# An antibody Fv against an mRNA interferase, one side chain at a time

Start with an arginine. It sits in a loop of our target, an mRNA interferase, and it offers a binder both a positive charge and a long side chain to lie against. Our binder is an antibody Fv, with a heavy chain, HC, and a light chain, LC. Every structure and binding outcome here is a computational prediction, not a measurement.

The target sequence: MRRGDVRLTDLEPVRGSKANKRRPAVIVSNDRANETAGRVGRGVVTVVPVTGNIARVFPFQTLLPAELTGLRVDSKAQAEQVRSVTVERVGPLVGRVPPAVLRELDEALRLHLQLQGSRAVADG

The starting design: VH: EVQLVQSGAEVKKPGESLKISCKGSGYTFTDTFIGWVRQMPGKGLEWMGDIQPGNDLTTYSEKFKVQVTISADKSISTAYLQWSSLKASDTAMYYCARYLREERRRENLAFEYWGQGTLVTVSS VL: DIVMTQTPLSLSVTPGQPASISCRSSQSLDDPDDYITLHWYLQKPGQSPQLLIYKESNRASGVPDRFSGSGSGTDFTLKISRVEAEDVGVYYCSQLKWWGNTFGQGTKVEIK

Co-folded model of the target and the binder:
């Protein structure tokens, strides 16, 4: 798995009363970590959940156009819901976020987490 | 006029390999998903998986993900369904189908266009 | 996975009379965190399936207005206001998620 993959992911804790509910999520952890977790079959990766509800796209969210990502419908990544999941919760590939859109998601994560952009600081 | 033309009927023995085809015409082949649907004799419809010809991403039903391989050759607008080792239980009609693409939201919704079907008979 | 359950499995209808087919999903299709759509197909004898209704209530191109779809949540209905001889076949509902489809088991509609 690679950064920018959209994969079906079990995002909810195990609750005996609910059916298994998988949602698309964007892999946002670094590729060295992703490769190690995938090869070993243990550990965690970091994901941003995806929803098909795009009535409103806030600045801490990123539009994922179906045409660019291979998703079935225009969707959005919800950076405010970023989370760690164990690698066994990550399933098959269902889309891919291209570099330009992934950069927008990076900015949404920076905004939500109130991180300073390394480029913005360097430019002054 | 959109058309999906499938390869002809096949009579095979258990253990043999098989690759059947679905050629699309009358539209831009890479614009939409192609899916494969199985219908066993006297039974209902079963979705097997999809392919996005533009980026070769495939999604499989859990039931079929280790039984078949779905692929495409976009240079000849053709999708494929392939078995490495057929079983008698693979005897069925196999349809390819193209999703409806709604222009407004660019959604891949329901199967709008269907191939004529390929009957596969596997017997000793 | 979402299981789609159709009732009845078989239906005999006098020409000109209405018909109604139910489709129930094992979980609600109205989850705001998902995007799940419901569709209806007809497979006439000896033919490939054809799309009737997409996204719960939209008729596909060329489908007569005697066909209508409705429902939400877990309960969906296909209605035929006046059954004609050409409407004979097996009707399937299906749900579509980002990663695939599930079909109901089918409802055979016959004239008589």
């Amino acid at each position: 798995m690679r950064r920018g993959d959209v994969r079906l992911t079990d995002l909810e804790p195990v609750r005996g009363s609910k059916a298994n509910k998988r949602r698309p999520a964007v892999i946002v952890s670094n590729d060295r970590a992703n490769e190690t977790a995938g090869r070993v079959g243990r550990g965690v990766v970091t994901v941003v959940p995806v929803t098909g509800n795009i009535a409103r796209v806030f600045p801490f969210q990123t539009l994922l156009p179906a045409e660019l990502t291979g998703l079935r419908v225009d969707s959005k990544a919800q950076a405010e819901q970023v989370r760690s999941v164990t690698v066994e919760r990550v399933g098959p590939l269902v889309g891919r976020v291209p570099p330009a859109v992934l950069r927008e998601l990076d900015e949404a994560l920076r905004l939500h987490l109130q991180l300073q952009g390394s480029r913005a600081v360097a430019d002054g | 006029e959109v058309q999906l033309v499938q390869s002809g009927a096949e009579v095979k023995k258990p253990g043999e390999s098989l690759k059947i085809s679905c050629k699309g015409s009358g539209y831009t082949f890479t614009d939409t998903f192609i899916g494969w649907v199985r219908q066993m004799p006297g039974k209902g419809l079963e979705w097997m998986g999809d392919i996005q010809p533009g980026n070769d991403l495939t999604t499989y039903s859990e039931k079929f993900k280790v039984q078949v391989t779905i692929s495409a050759d976009k240079s000849i607008s053709t999708a494929y369904l392939q078995w490495s080792s057929l079983k008698a239980s693979d005897t069925a009609m196999y349809y390819c189908a193209r999703y409806l693409r709604e222009e407004r939201r660019r959604e891949n919704l329901a199967f709008e266009y269907w191939g004529q079907g390929t009957l596969v008979t596997v017997s000793s | 996975d979402i299981v789609m359950t159709q009732t009845p499995l078989s239906l005999s209808v006098t020409p000109g009379q209405p018909a109604s087919i139910s489709c129930r999903s094992s979980q609600s299709l109205d989850d705001p965190d998902d995007y799940i759509t419901l569709h209806w197909y007809l497979q006439k004898p000896g033919q490939s399936p054809q799309l009737l209704i997409y996204k719960e209530s939209n008729r596909a191109s060329g489908v007569p207005d005697r066909f209508s779809g409705s429902g939400s949540g877990t309960d969906f209905t296909l209605k035929i206001s006046r059954v004609e001889a050409e409407d004979v076949g097996v009707y399937y509902c299906s749900q579509l998620k980002w990663w695939g489809n599930t079909f109901g088991q089918g409802t055979k509609v016959e004239i008589k």

Numbering runs sequentially along each chain, not by an antibody scheme, and residues without an HC or LC label are the target's.

Our arginine is Arg72. At the start, it forms a salt bridge with HC Asp50 and rests against HC Phe33, LC Leu96 and LC Trp98. We compare each design with the best one so far, the incumbent.

## The light-chain face and CDR-H3

We begin with HC R101E/LC D34P, which is expected to hurt badly. In the incumbent, HC Arg101 in CDR-H3 has no lasting contact with the target, and LC Asp34 in CDR-L1 only grazes Arg23. The new complex cannot be modelled reliably, so contacts offer no explanation. A reversed charge or a loop stiffened by proline could be responsible.

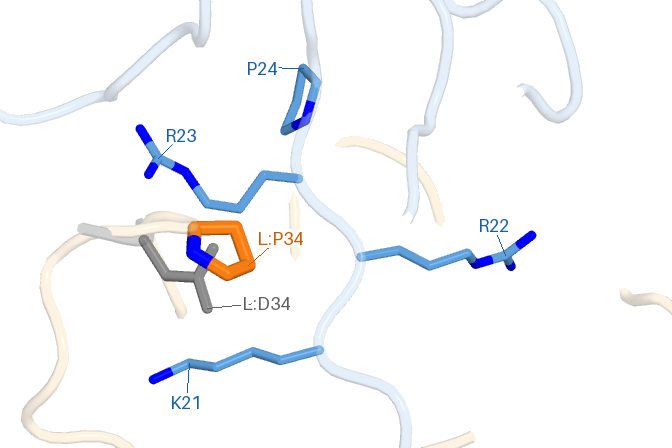
LC D34P is shown near target Lys21 to Pro24, with the old side chain gray, the new one orange and target residues blue. Here and below, any dashes link polar atoms that lie close in one sampled model; the text counts only contacts that most of the models share.

Next comes LC W98G, in CDR-L3, and it is computed to be unfavorable. The tryptophan spreads across target Pro24, Thr51, Gly52, Arg72 and Val73, whereas glycine just brushes Arg72. HC Glu62 also loses its salt bridge to Arg22, and HC Arg105 its hydrogen bond to the Gly52 backbone. Removing the broad ring probably leaves this surface uncovered. The starting design stays.

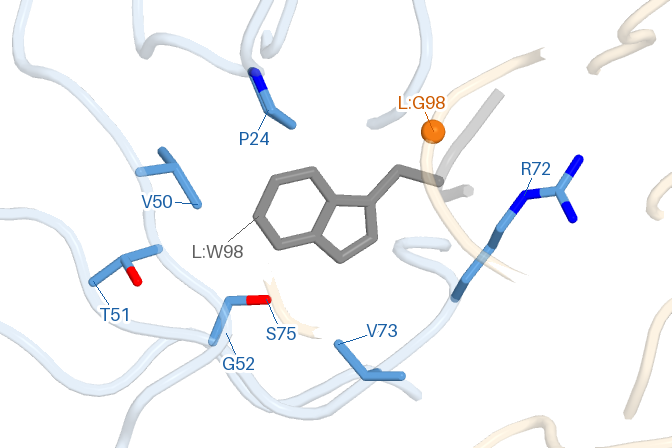
LC W98G is shown with target Pro24, Thr51, Gly52, Arg72 and Val73.

## The heavy-chain flank and the arginine's neighbors

The pair HC L57I/LC W99D is expected to help, and it becomes the incumbent. In CDR-H2, the leucine touches target Leu93 and Val94; isoleucine, branching closer to the backbone, also meets Gly95 and Arg96. In CDR-L3, the aspartate keeps the tryptophan's contact with Leu8 but gives up Arg22 and Pro24. LC Trp98 now reaches Leu8, while the HC Glu62 salt bridge disappears. A closer fit on either chain could explain the gain.

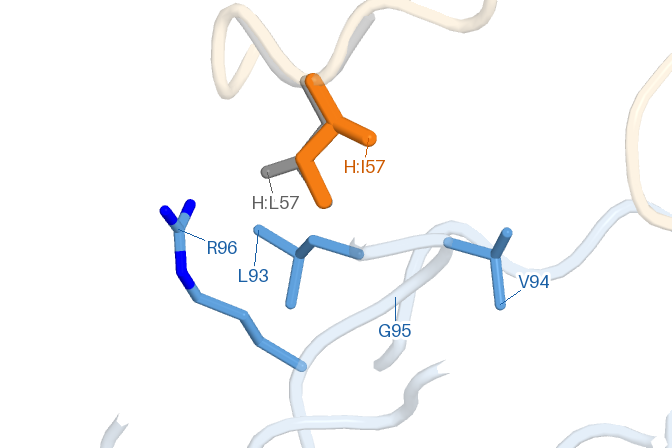
HC L57I is shown beside target Leu93, Val94, Gly95 and Arg96.

With HC T32Y, the computed effect is about neutral. Neither threonine nor tyrosine at this CDR-H1 position holds a contact with the target, so the added ring apparently has nothing to work on. HC Asn108 picks up packing against Arg72, with no evident benefit. We keep the threonine.

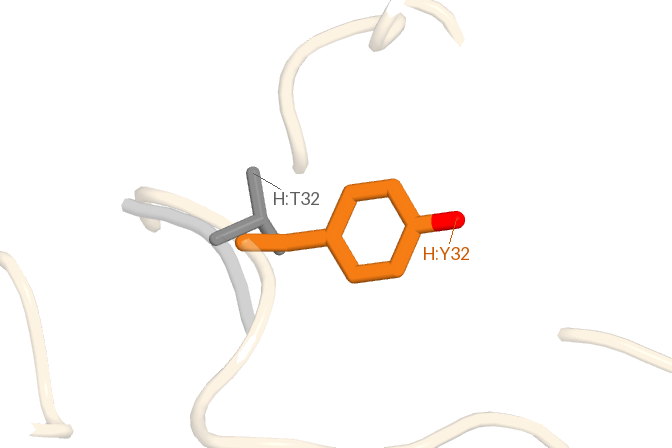
HC T32Y is shown with no target residue near enough to draw.

Now take LC Y35F/G100I, which is computed to be favorable. Without its hydroxyl, the CDR-L1 ring contacts Arg72 as well as Val73. In CDR-L3, a glycine that hardly meets Arg72 becomes an isoleucine resting on target Leu8. LC Asp99 gains a salt bridge to Arg72, although the backbones of LC Lys97 and LC Trp98 lose their hydrogen bonds to it. Extra nonpolar contact and the new charge pair plausibly outweigh those losses. We cannot divide the credit, and both changes carry forward.

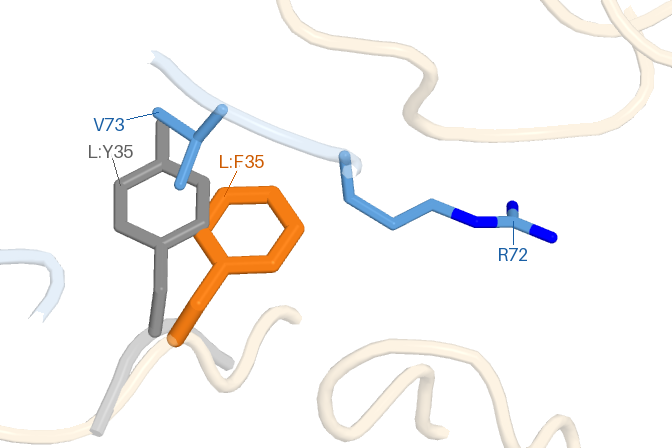
LC Y35F is shown with target Arg72 and Val73.

Back in CDR-H2, HC N55F is expected to help. Asparagine only skims target Gly70 and Arg96. Phenylalanine lies across Leu68, Thr69 and Gly70, where a helix runs into a loop, and its backbone hydrogen-bonds to Arg96. Nearby, HC Gln52 loses its hydrogen bonds to the target backbone. This is a lone change, so it earns the credit, probably because the ring covers surface the small amide leaves open. This design is our new incumbent.

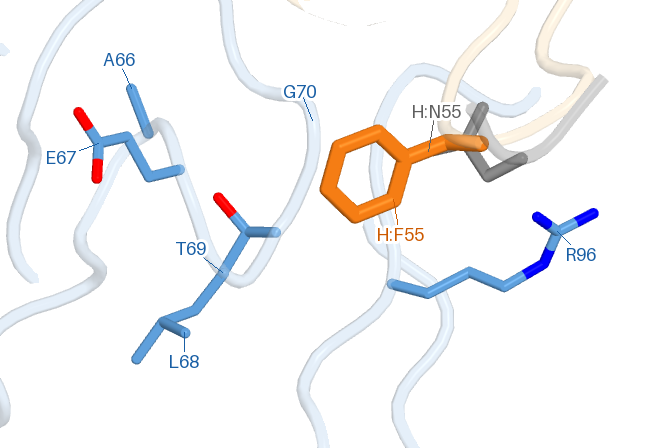
HC N55F is shown against target Ala66 to Gly70 and Arg96.

## CDR-L3, CDR-L1 and CDR-H2

LC W98D is computed to be strongly unfavorable. The incumbent's tryptophan covers target Leu8, Pro24, Thr51, Gly52 and Val73; aspartate leaves them all and touches Arg22. LC Ile100 also comes off Leu8, and a new salt bridge from LC Asp33 to Arg23 does not compensate. As with glycine, the likely cost is lost packing, and a carboxylate is poorly suited to such a nonpolar patch. The tryptophan stays.

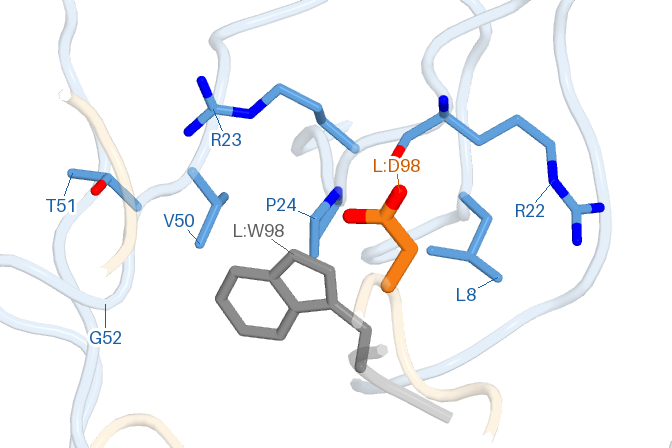
LC W98D is shown among target Leu8, Arg22 to Pro24 and Val50 to Gly52.

Combining HC Q52L/LC P32N is expected to hurt. Leucine settles against target Gly70, which glutamine scarcely reaches, while asparagine, like proline, remains at the fringe of Thr51 and Asn53. Elsewhere, CDR-L1 gains salt bridges to Lys21 and Arg23, but Arg72 loses its salt bridge with LC Asp99 and its packing with HC Tyr99. That trade may be the problem, and neither change is kept.

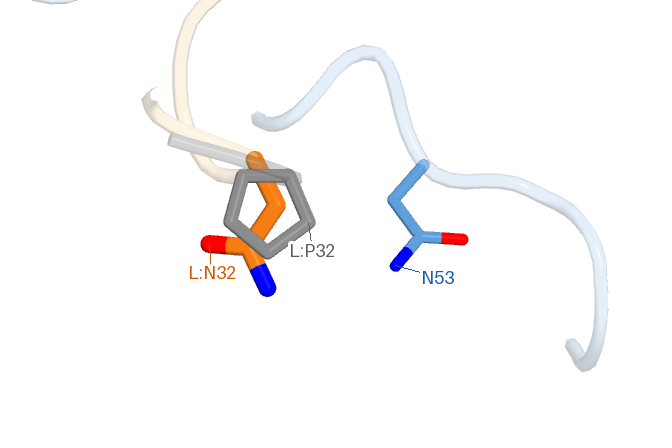
LC P32N is shown near target Asn53.

For HC I57T/LC P32T, we expect little difference. The CDR-H2 threonine retains target Leu93 and Val94 but lets go of Gly95 and Arg96. The CDR-L1 threonine is as peripheral as the proline it replaces. Threonine branches as isoleucine does, which may preserve enough of the fit, though the two changes could also offset each other. The incumbent stands.

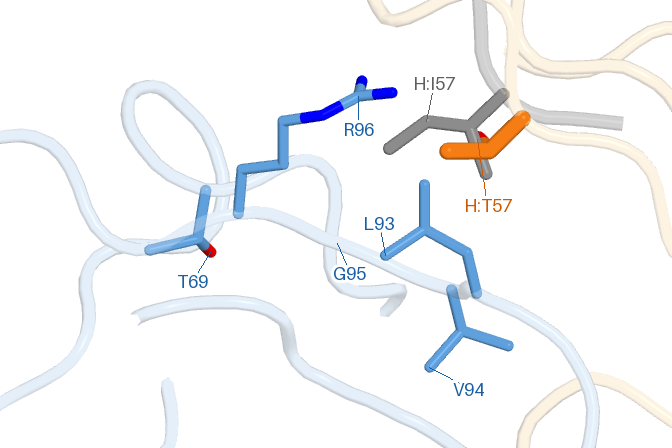
HC I57T is shown with target Thr69 and Leu93 to Arg96.

## In and around the Arg72 pocket

The design with HC D50R/LC W98Y is expected to hurt a great deal. Arginine in CDR-H2 removes the aspartate's salt bridge to Arg72 and puts like charges near each other. Meanwhile, the CDR-L3 tyrosine sits on target Arg22, Arg23 and Pro24, abandoning most of the tryptophan's patch. Either could be costly, so we cannot say how tyrosine alone would fare. Both are dropped.

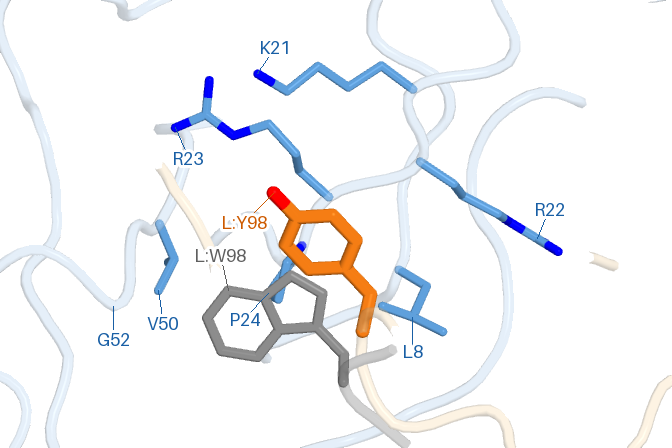
LC W98Y is shown with target Leu8, Lys21 to Pro24, Val50 and Gly52.

In CDR-H3, HC N108E is computed to be roughly neutral. Both residues make a backbone-to-backbone hydrogen bond with Arg72. The asparagine side chain also bonds to that residue's backbone, whereas glutamate leans against the arginine instead. A main-chain bond can survive a side-chain swap, which may explain the tolerance. We stay with asparagine.

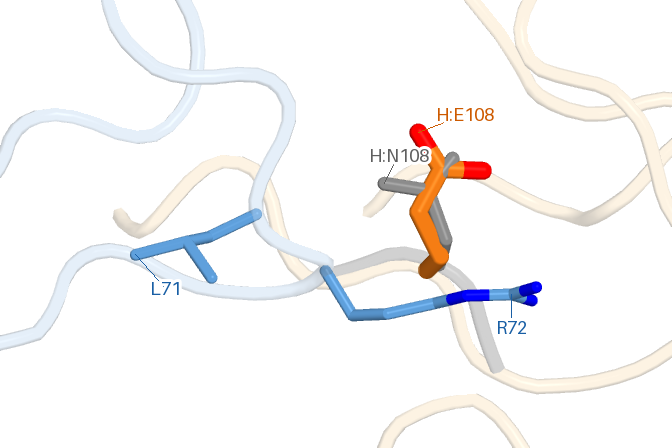
HC N108E is shown beside target Leu71 and Arg72.

Then we have HC F33E/I57Y, computed to be highly unfavorable. In the incumbent, the phenylalanine supports Arg72 and the isoleucine follows target Leu93 to Arg96. The variant has no dependable placement, so there are no new contacts to inspect. Perhaps a negative charge cannot replace a ring against the arginine, or perhaps tyrosine crowds the strand. The incumbent is unchanged.

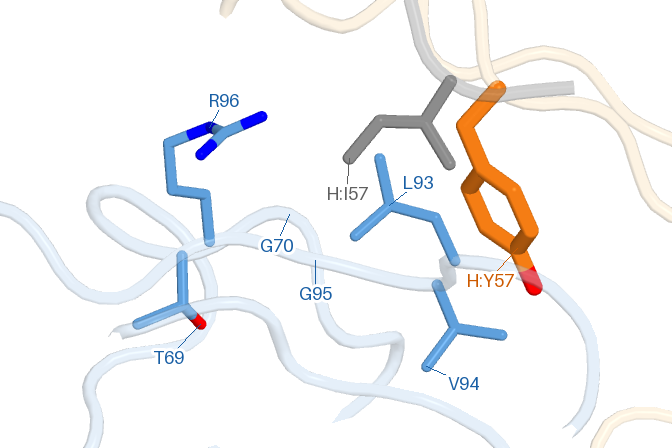
HC I57Y is shown with target Thr69, Gly70 and Leu93 to Arg96.

## The CDR-L1 and CDR-H2 edges

LC D33W/F35S is expected to hurt. Tryptophan keeps the aspartate's backbone hydrogen bond to target Thr51 and adds contact with Arg23. Serine, however, loses the phenylalanine's contact with Arg72 and hardly reaches Val73. HC Tyr99 and LC Asp99 also stop packing against Arg72, as does LC Ile100 against Leu8. The missing ring is a plausible cause, though it is not isolated here. We keep neither change.

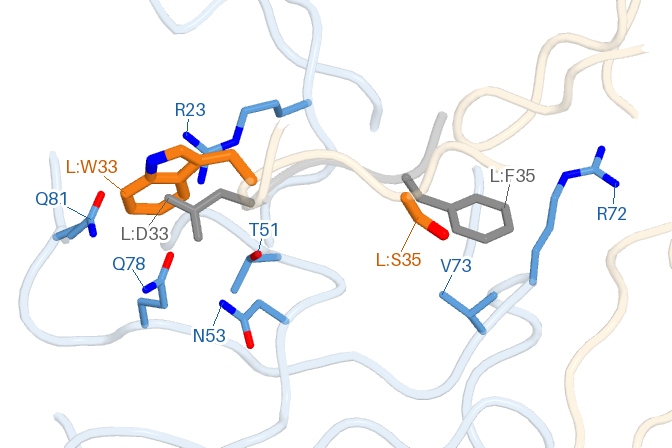
LC D33W/F35S is shown with target Arg23, Thr51, Asn53, Arg72 and Val73.

On the heavy chain, HC F55D/T59V is computed to be very unfavorable. HC Phe55 covers target Leu68 to Gly70 in the incumbent, while HC Thr59 only grazes Leu93 and Val94. The new arrangement is too uncertain to read. Exchanging the ring for a charge near target Glu67 seems a likely cost, but the valine may contribute. Both are set aside.

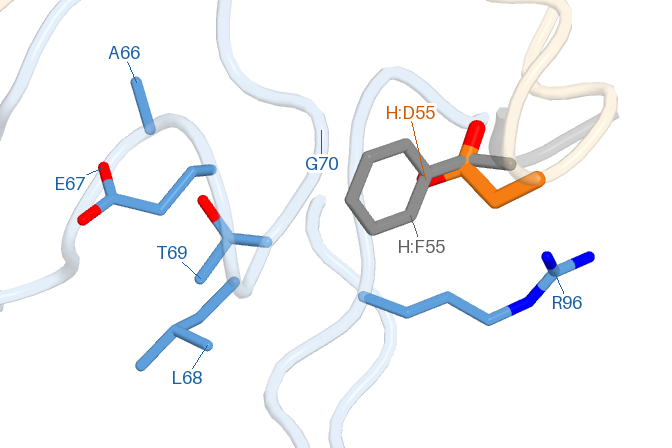
HC F55D is shown near target Ala66 to Gly70 and Arg96.

## The whole interface

The best design overall carries HC N55F/L57I and LC Y35F/W99D/G100I. It is predicted to be far better than the start, and its interface is modelled with confidence.

Its sequence: VH: EVQLVQSGAEVKKPGESLKISCKGSGYTFTDTFIGWVRQMPGKGLEWMGDIQPGFDITTYSEKFKVQVTISADKSISTAYLQWSSLKASDTAMYYCARYLREERRRENLAFEYWGQGTLVTVSS VL: DIVMTQTPLSLSVTPGQPASISCRSSQSLDDPDDFITLHWYLQKPGQSPQLLIYKESNRASGVPDRFSGSGSGTDFTLKISRVEAEDVGVYYCSQLKWDINTFGQGTKVEIK

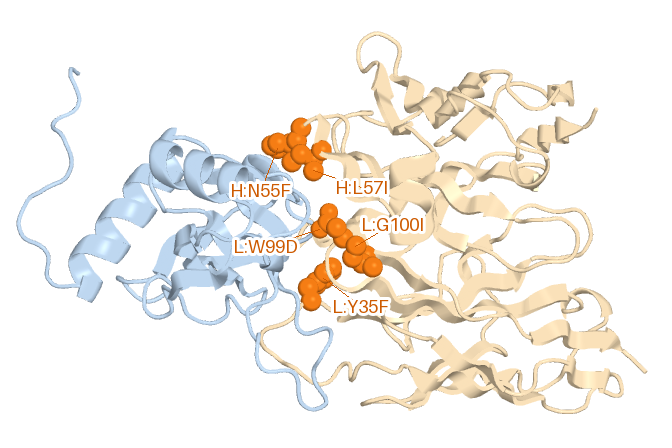
The final complex is shown with the target pale blue, the binder pale orange and side chains that differ from the start as orange spheres.

So what does this target want? The predictions favor surrounding Arg72 with both acids and rings: HC Asp50 and LC Asp99 pair with its charge, while HC Phe33, HC Tyr99 and LC Phe35 lie against it.

On the flanks, they favor nonpolar coverage. The clearest cases are LC Trp98 over the patch around Pro24 and Val73, and HC Phe55 over Leu68 to Gly70. Branched side chains also fit, with HC Ile57 along Leu93 to Arg96 and LC Ile100 on Leu8, though their evidence comes from paired changes. HC positions 32 and 108 appear more forgiving.

The predictions argue against replacing the contacting rings with small or acidic residues, placing a positive charge beside Arg72, or giving up contacts at that arginine for salt bridges at the edge of the site.